# A minibinder against a phosphoribosylglycinamide formyltransferase

The target was a phosphoribosylglycinamide formyltransferase, or possibly one domain of it, from unclassified Elusimicrobiota: MAAMSGEDKTLKRVREICLKIPDMTETSSWGHANWRVGKKLFAAFDEFKGRKTLSFFTGVAGQDDLLADRRFALSPYTDHHGWLCLQLDRDTDWTEVRALIVRSHALVTAAAAPKGGATA

The starting design was a helical minibinder of 72 residues: QSLAEIRAELKRKAEAALTVEEEERRFRNSLEFARGNVEALDIVGDVYIFVFGPPASKAVELLEEELEKARQ

Predicted complex (target, then binder):
Amino acid sequence: MAAMSGEDKTLKRVREICLKIPDMTETSSWGHANWRVGKKLFAAFDEFKGRKTLSFFTGVAGQDDLLADRRFALSPYTDHHGWLCLQLDRDTDWTEVRALIVRSHALVTAAAAPKGGATA
Amino acid sequence: QSLAEIRAELKRKAEAALTVEEEERRFRNSLEFARGNVEALDIVGDVYIFVFGPPASKAVELLEEELEKARQ
């Protein structure tokens, strides 16, 4: 087995989920793929010192249920902003990840409604 | 300069960013602008998250390094 198969598989799976989401734009930030509706992120893939993570939006009200599960953590410095992260590995439940990304996109889309409109 | 004015200025600059390299450059410039001021550095993080979402681990590392320096 190739030593790189896990890394390529993880990013590919996140990308495949995001590609099915309407109005999505894939961008790169700090060398890592992320996915936006307009300028707003709804999912970000990060790899740092060998650790692969997915960041996604839950809203502040939605965080408590997920944080009861030790697999989820607040992103560093993102307390009280409604973002969580999940470490991705070979045991990742991809049905769960899809639901998290779809939900994140819906929440970010609702919050971004006045882009260029009545609010600045 | 009040914290509210600093926040407004940082927000305008972040929202003007249109490219990946501009986003990263603006973040680094905001850290430089806020250097030595813990409260301003906290605002840099808040504004970045509000406009772009959570920063990458590298960006978090840079911000945390500046916060540590400012607290000493």

The site on the target combined strand residues, including S29, R36, K40, L41 and W83, with loop residues such as W30, K39 and Y77. All structures and binding effects described here were computed, and none was measured.

## Trial 1: L41F

The binder's L41, in helix 3, had no steady contact with the target. Phenylalanine there scored below the starting design and yielded no reliable pose. The larger ring may have disturbed the binder's own packing.

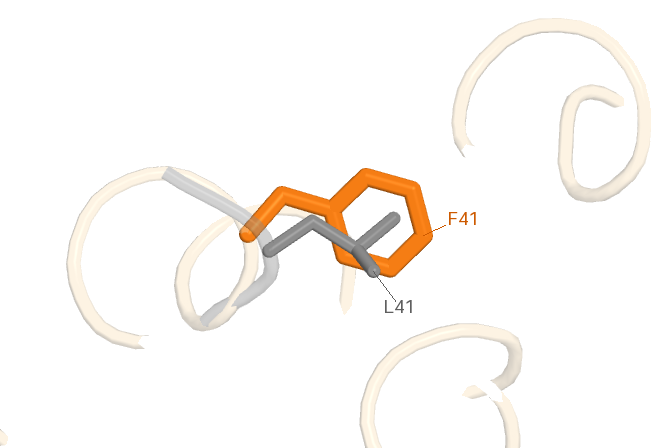
L41F laid onto the earlier pose, with the old side chain gray and the new one orange; target residues, blue in close-ups, are too distant to appear. Here and below, any dashes link polar atoms that lie close in one sampled model; a bond that most other predictions lack is treated as absent in the text.

## Trial 2: E24W

In binder helix 2, E24 lay against target W30 and hydrogen-bonded to its backbone. Tryptophan was predicted to be damaging. The complex could not be modelled with confidence, perhaps because an indole could not replace the carboxylate as an acceptor.

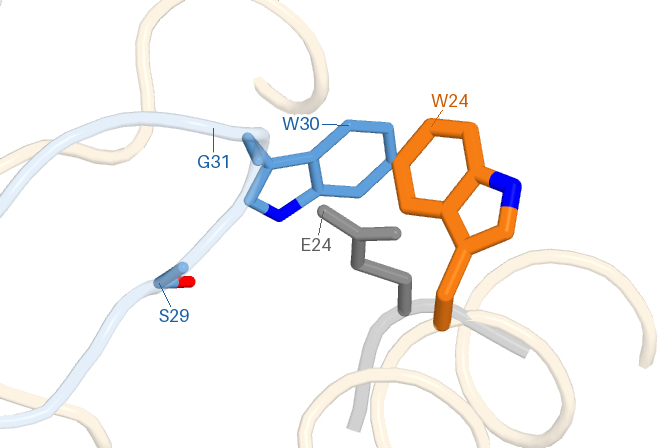
E24W laid onto the earlier pose, beside target S29, W30 and G31.

## Trial 3: F50E

F50, in binder helix 3, made a backbone hydrogen bond to target K40. Glutamate was predicted to be strongly advantageous, and this variant became the current lead. The bond persisted, while binder A17 and F52 gained contacts with target K39, and F52 paired its backbone with target L41. An acid probably suited this lysine-bearing edge, although no salt bridge appeared.

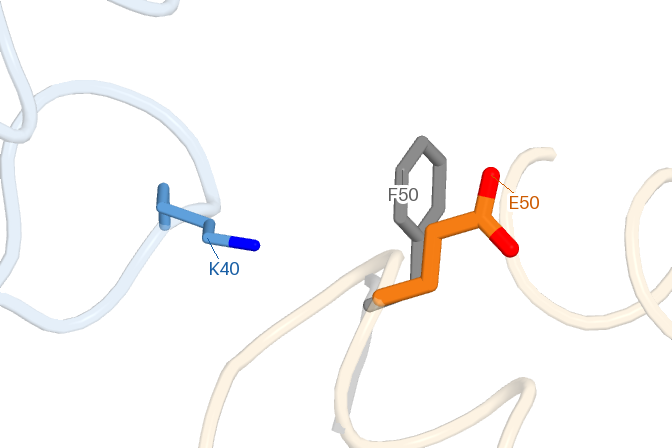
F50E beside target K40.

## Trial 4: V51Q

Binder V51, in helix 3, only grazed target K39 and K40. The glutamine variant scored far below the current lead. Q51 found no steady partner, and binder E15, A17 and F52 lost contacts with K39, suggesting that valine had helped to position its surroundings.

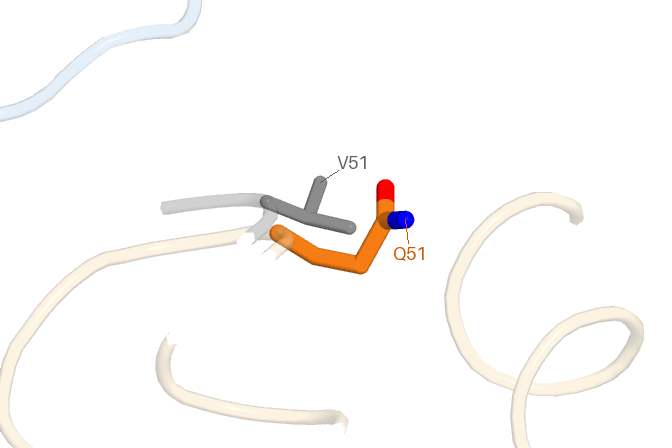
V51Q, with no target residue near enough to draw.

## Trial 5: E24W

Tryptophan again replaced binder E24, which still touched target W30 and bonded to its backbone, this time alongside E50. The mutation was expected to hurt severely. Once more no dependable pose emerged, so the gain from F50E apparently could not offset it.

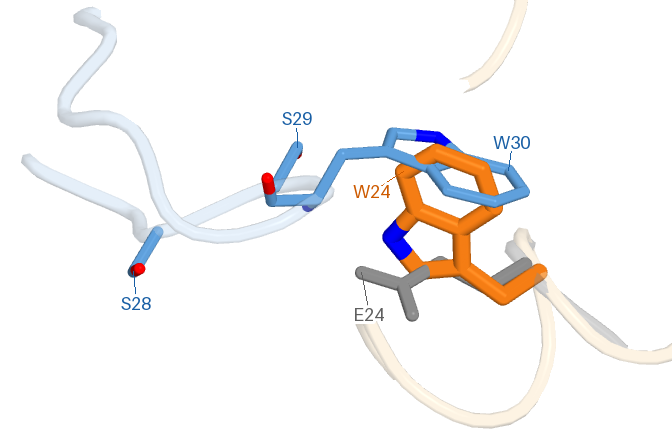
E24W laid onto the earlier pose, beside target S28, S29 and W30.

## Trial 6: V20Y

V20, in binder helix 2, rested on target T27 and S29. Tyrosine was predicted to be highly damaging. It touched target T27 and R36, while binder F52 lost its hold on target K39 and L41. The ring probably shifted a fit that needed a compact side chain.

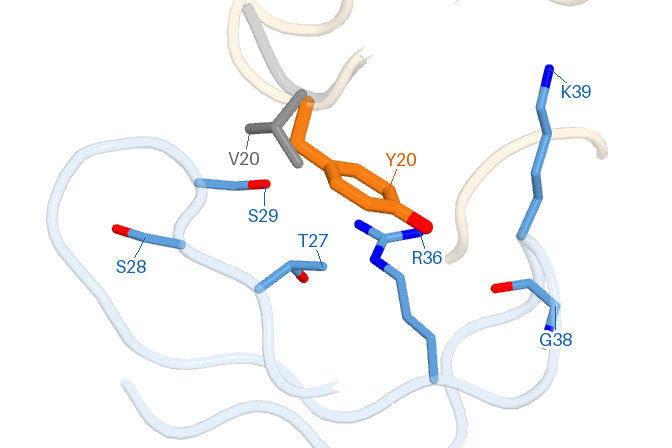
V20Y among target T27, S29, R36 and K39.

## Trial 7: Y48I

Binder Y48, in helix 3, brushed target W30 in the current lead. With isoleucine, the design scored far lower. I48 made no lasting target contact, and binder F52 again lost its partners. The tyrosine may have braced the helix more than its light contact implied.

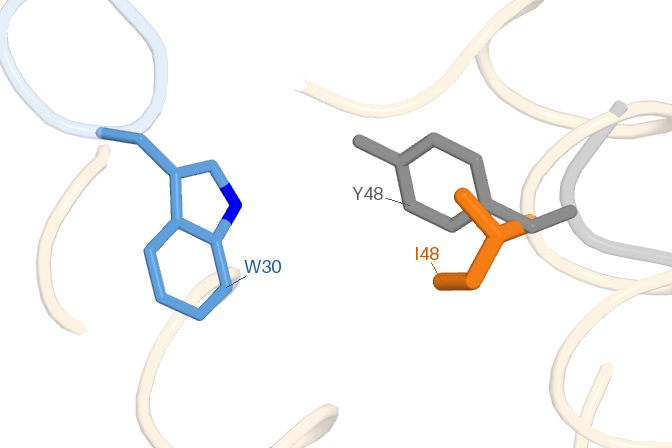
Y48I near target W30.

## Trial 8: A59T

A59, in binder helix 4, sat against target W30. Threonine was expected to hurt considerably. It hydrogen-bonded to W30, but binder F27 lost that ring and V20 lost target S29. A branched side chain seemingly cost more in packing than the new bond returned.

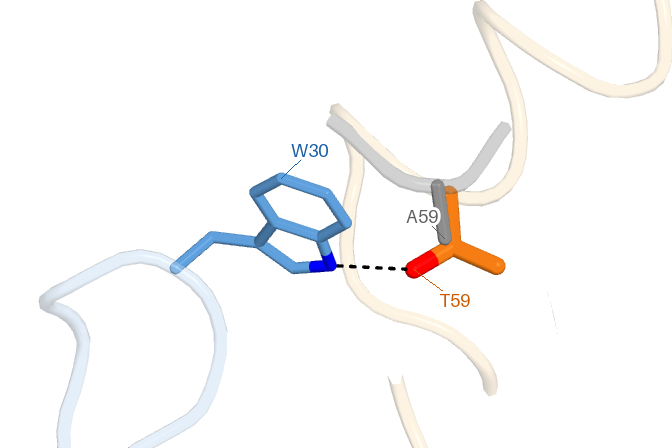
A59T against target W30.

## Trial 9: E24V

Valine was next in place of binder E24, the partner of target W30's backbone. This variant scored below the current lead. V24 still touched W30 but made no hydrogen bond. Together with the tryptophan trials, this suggested that nonpolar contact could not substitute for the polar one.

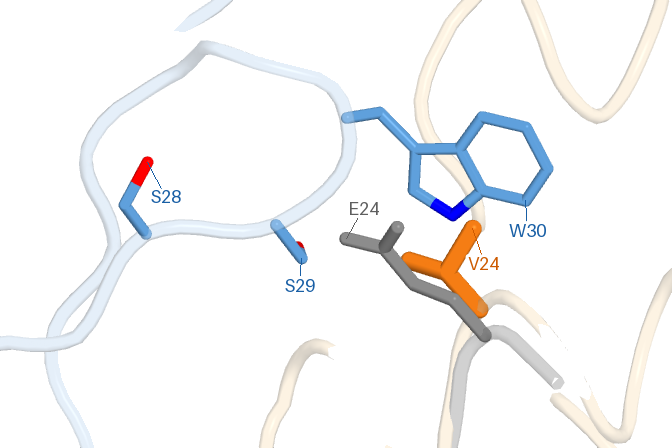
E24V beside target S28, S29 and W30.

## Trial 10: E23Q

In binder helix 2, E23 formed a salt bridge with target R36. Glutamine was predicted to be very damaging. Q23 hardly reached the arginine, and since the two side chains are similar in size, the missing charge was the likely cause.

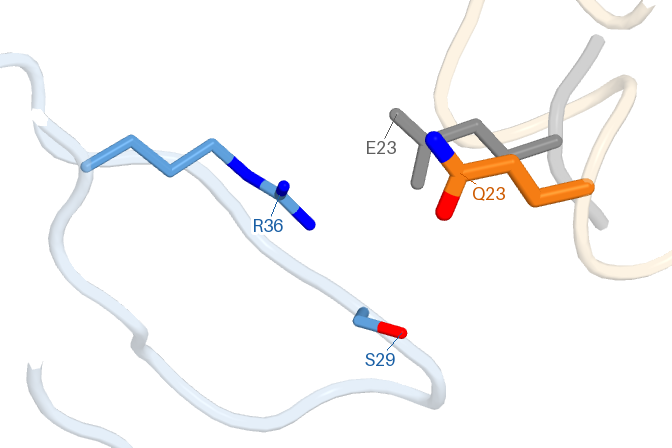
E23Q near target S29 and R36.

## Trial 11: I49Y

I49, in binder helix 3, nestled against target Y77, T78 and H81, and its backbone bonded to K40. Tyrosine scored far below isoleucine. Y49 touched target T78 and W83 but gave up the other partners, and binder F52 lost its backbone pairing. The ring was probably too long for this recess.

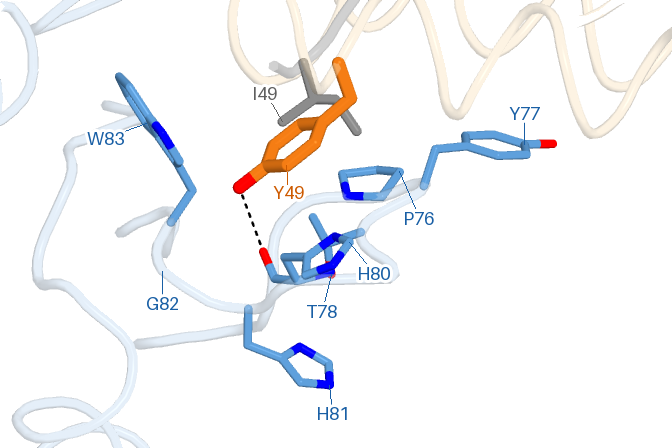
I49Y among target Y77, T78, H81 and W83.

## Trial 12: L62E

Binder L62, in helix 4, leaned on target W30. Glutamate was expected to hurt greatly. E62 kept no steady contact, presumably because a carboxylate prefers water to the nonpolar surface of an indole.

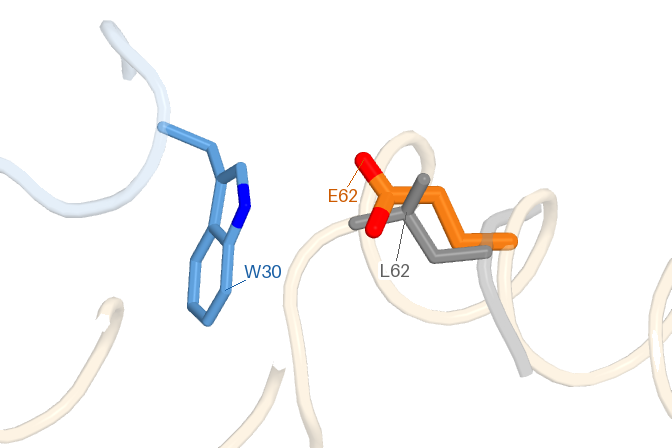
L62E near target W30.

## Trial 13: P55L

P55, in the binder loop before helix 4, made glancing contact with target P76. Leucine was predicted to be advantageous and joined E50 in the current lead. L55 had no steady partner itself, but neighboring P54 gained packing with target L41 and S55. Removing a proline may have let the loop settle, though the same contacts had appeared with A59T and so could not fully explain the gain.

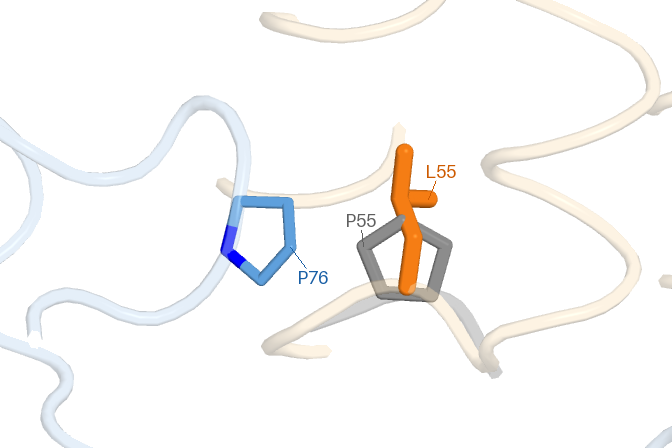
P55L near target P76.

## Trial 14: A56S

In the same binder loop, A56 touched target W30. Serine was expected to help, and it too was carried into the current lead. S56 kept that packing and added no contact, leaving the benefit unexplained. A small polar residue may simply have suited the turn into helix 4.

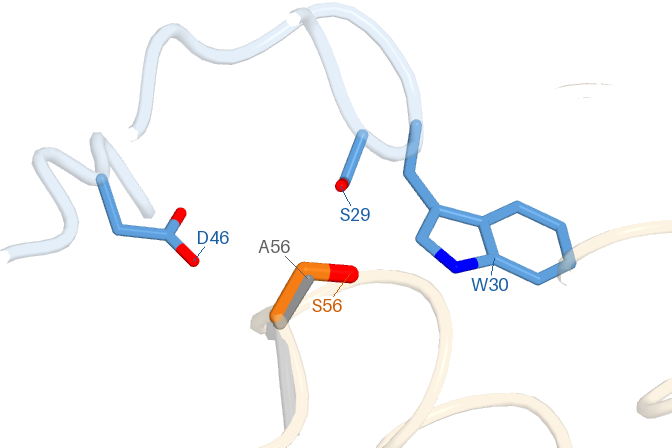
A56S among target S29, W30 and D46.

## Trial 15: A17D

A17, in the binder loop after helix 1, hydrogen-bonded through its backbone to target K39. Aspartate scored far below the current lead. D17 scarcely touched K39, and binder V20 slipped off target S29. Backbone placement apparently mattered more here than a complementary charge.

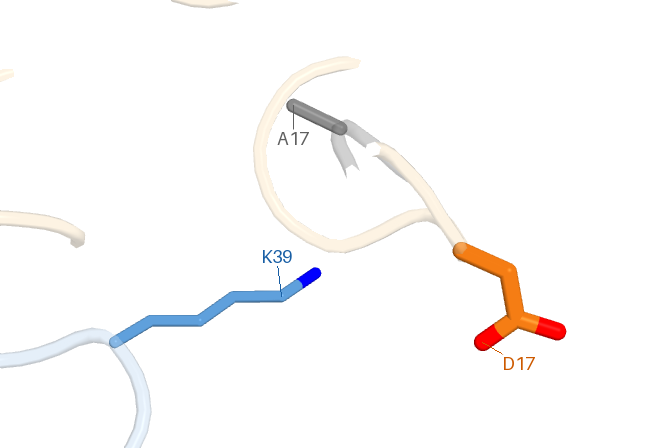
A17D near target K39, with the old binder laid onto the new pose.

## Trial 16: P54K

The binder's loop residue P54 fitted against target L41, S55 and W83. Lysine was predicted to be severely damaging. K54 traded L41 for target A44, while binder D46 lost its bond to target H81 and binder E64 left target Y77. A flexible, charged chain probably seated the loop differently from the rigid proline.

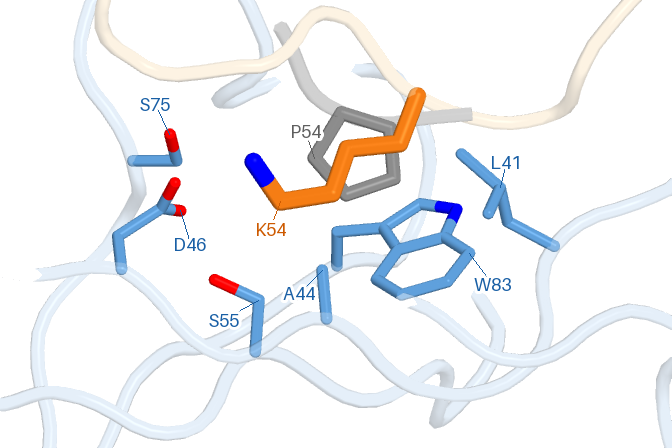
P54K among target L41, A44, S55 and W83.

## Trial 17: S56N

Asparagine replaced the binder's loop residue S56, which lay against target W30. The mutation was predicted to be tolerated, scoring about level with the current lead, and serine was kept. N56 retained the packing and added a hydrogen bond to target H32, whose value may have been offset by the cost of shedding water.

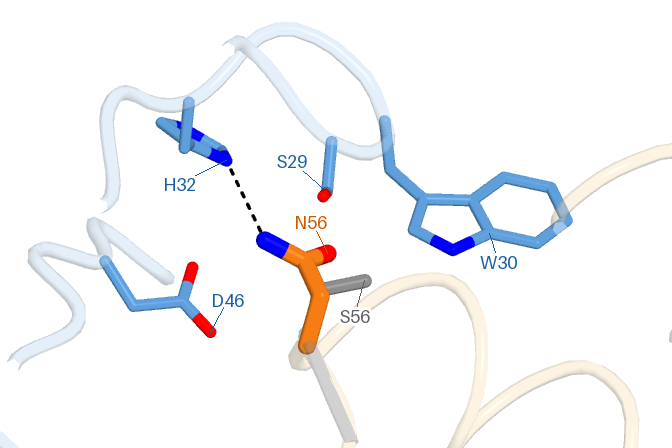
S56N near target W30 and H32.

## Trial 18: F52N

F52, in binder helix 3, covered target K39 and paired its backbone with target L41. Asparagine was expected to hurt badly. N52 was left just skimming L41, and binder E50 lost its bond to target K40. The ring, lying on the lysine's nonpolar stem, had probably held these backbone bonds in register.

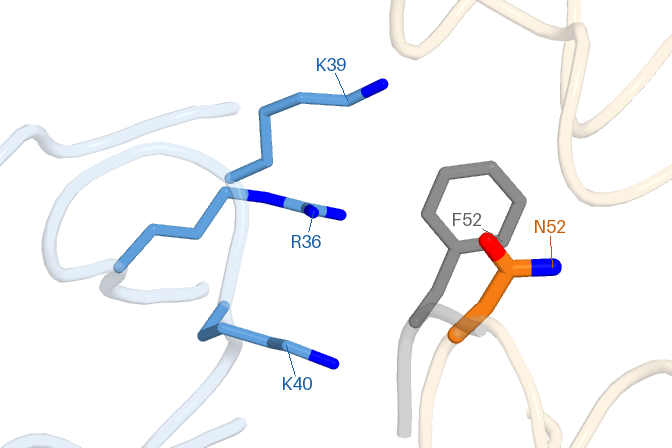
F52N near target R36, K39 and K40.

## Trial 19: R28K

R28, in binder helix 2, lay against target W30. Lysine was predicted to be tolerated, with essentially no change, and arginine stayed. K28 also rested on the ring, suggesting that either long, positive side chain could serve.

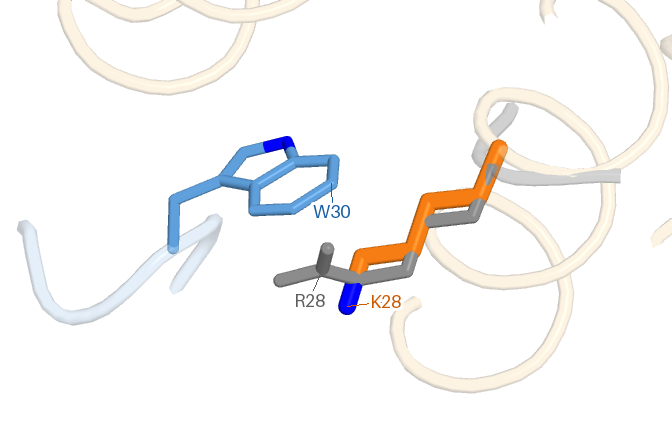
R28K against target W30.

## What the target wants from a binder

The best design carried F50E, P55L and A56S, and scored far above the start with a confidently predicted interface: QSLAEIRAELKRKAEAALTVEEEERRFRNSLEFARGNVEALDIVGDVYIEVFGPLSSKAVELLEEELEKARQ

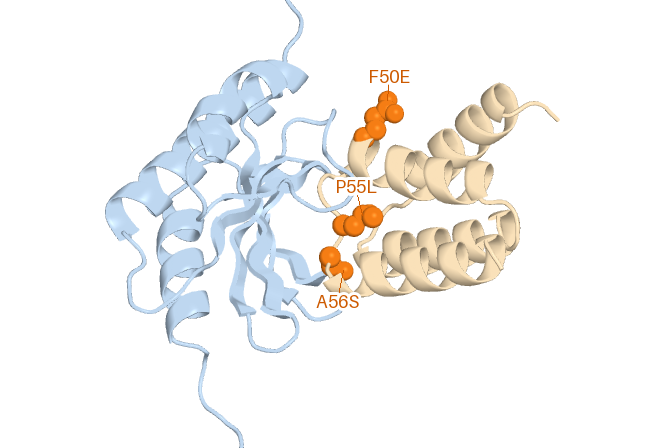
The final complex, with the target pale blue, the binder pale orange and the side chains changed from the start as orange spheres.

The predictions favored enclosing target W30 between binder helices 2 and 4. This called for a small side chain at 59, nonpolar leucine at 62, arginine or lysine at 28, and glutamate at 24 to bond with the backbone. Serine or asparagine suited 56, and tyrosine was preferred at 48.

Along the target's strands and basic edge, they favored acids at binder positions 23 and 50, compact residues at 17 and 20, valine at 51, and an aromatic ring at 52 supporting the backbone bonds to target K40 and L41. Binder I49 suited the recess by target Y77, T78 and H81, while P54 fitted against target W83, with leucine preferred to proline at binder position 55.

The changes to avoid, by these predictions, were added bulk in close-fitting positions, loss of the acids at 23 and 24, and charge where nonpolar residues packed. An extra hydrogen bond was no assurance of a better design, and residues with little target contact could still matter greatly.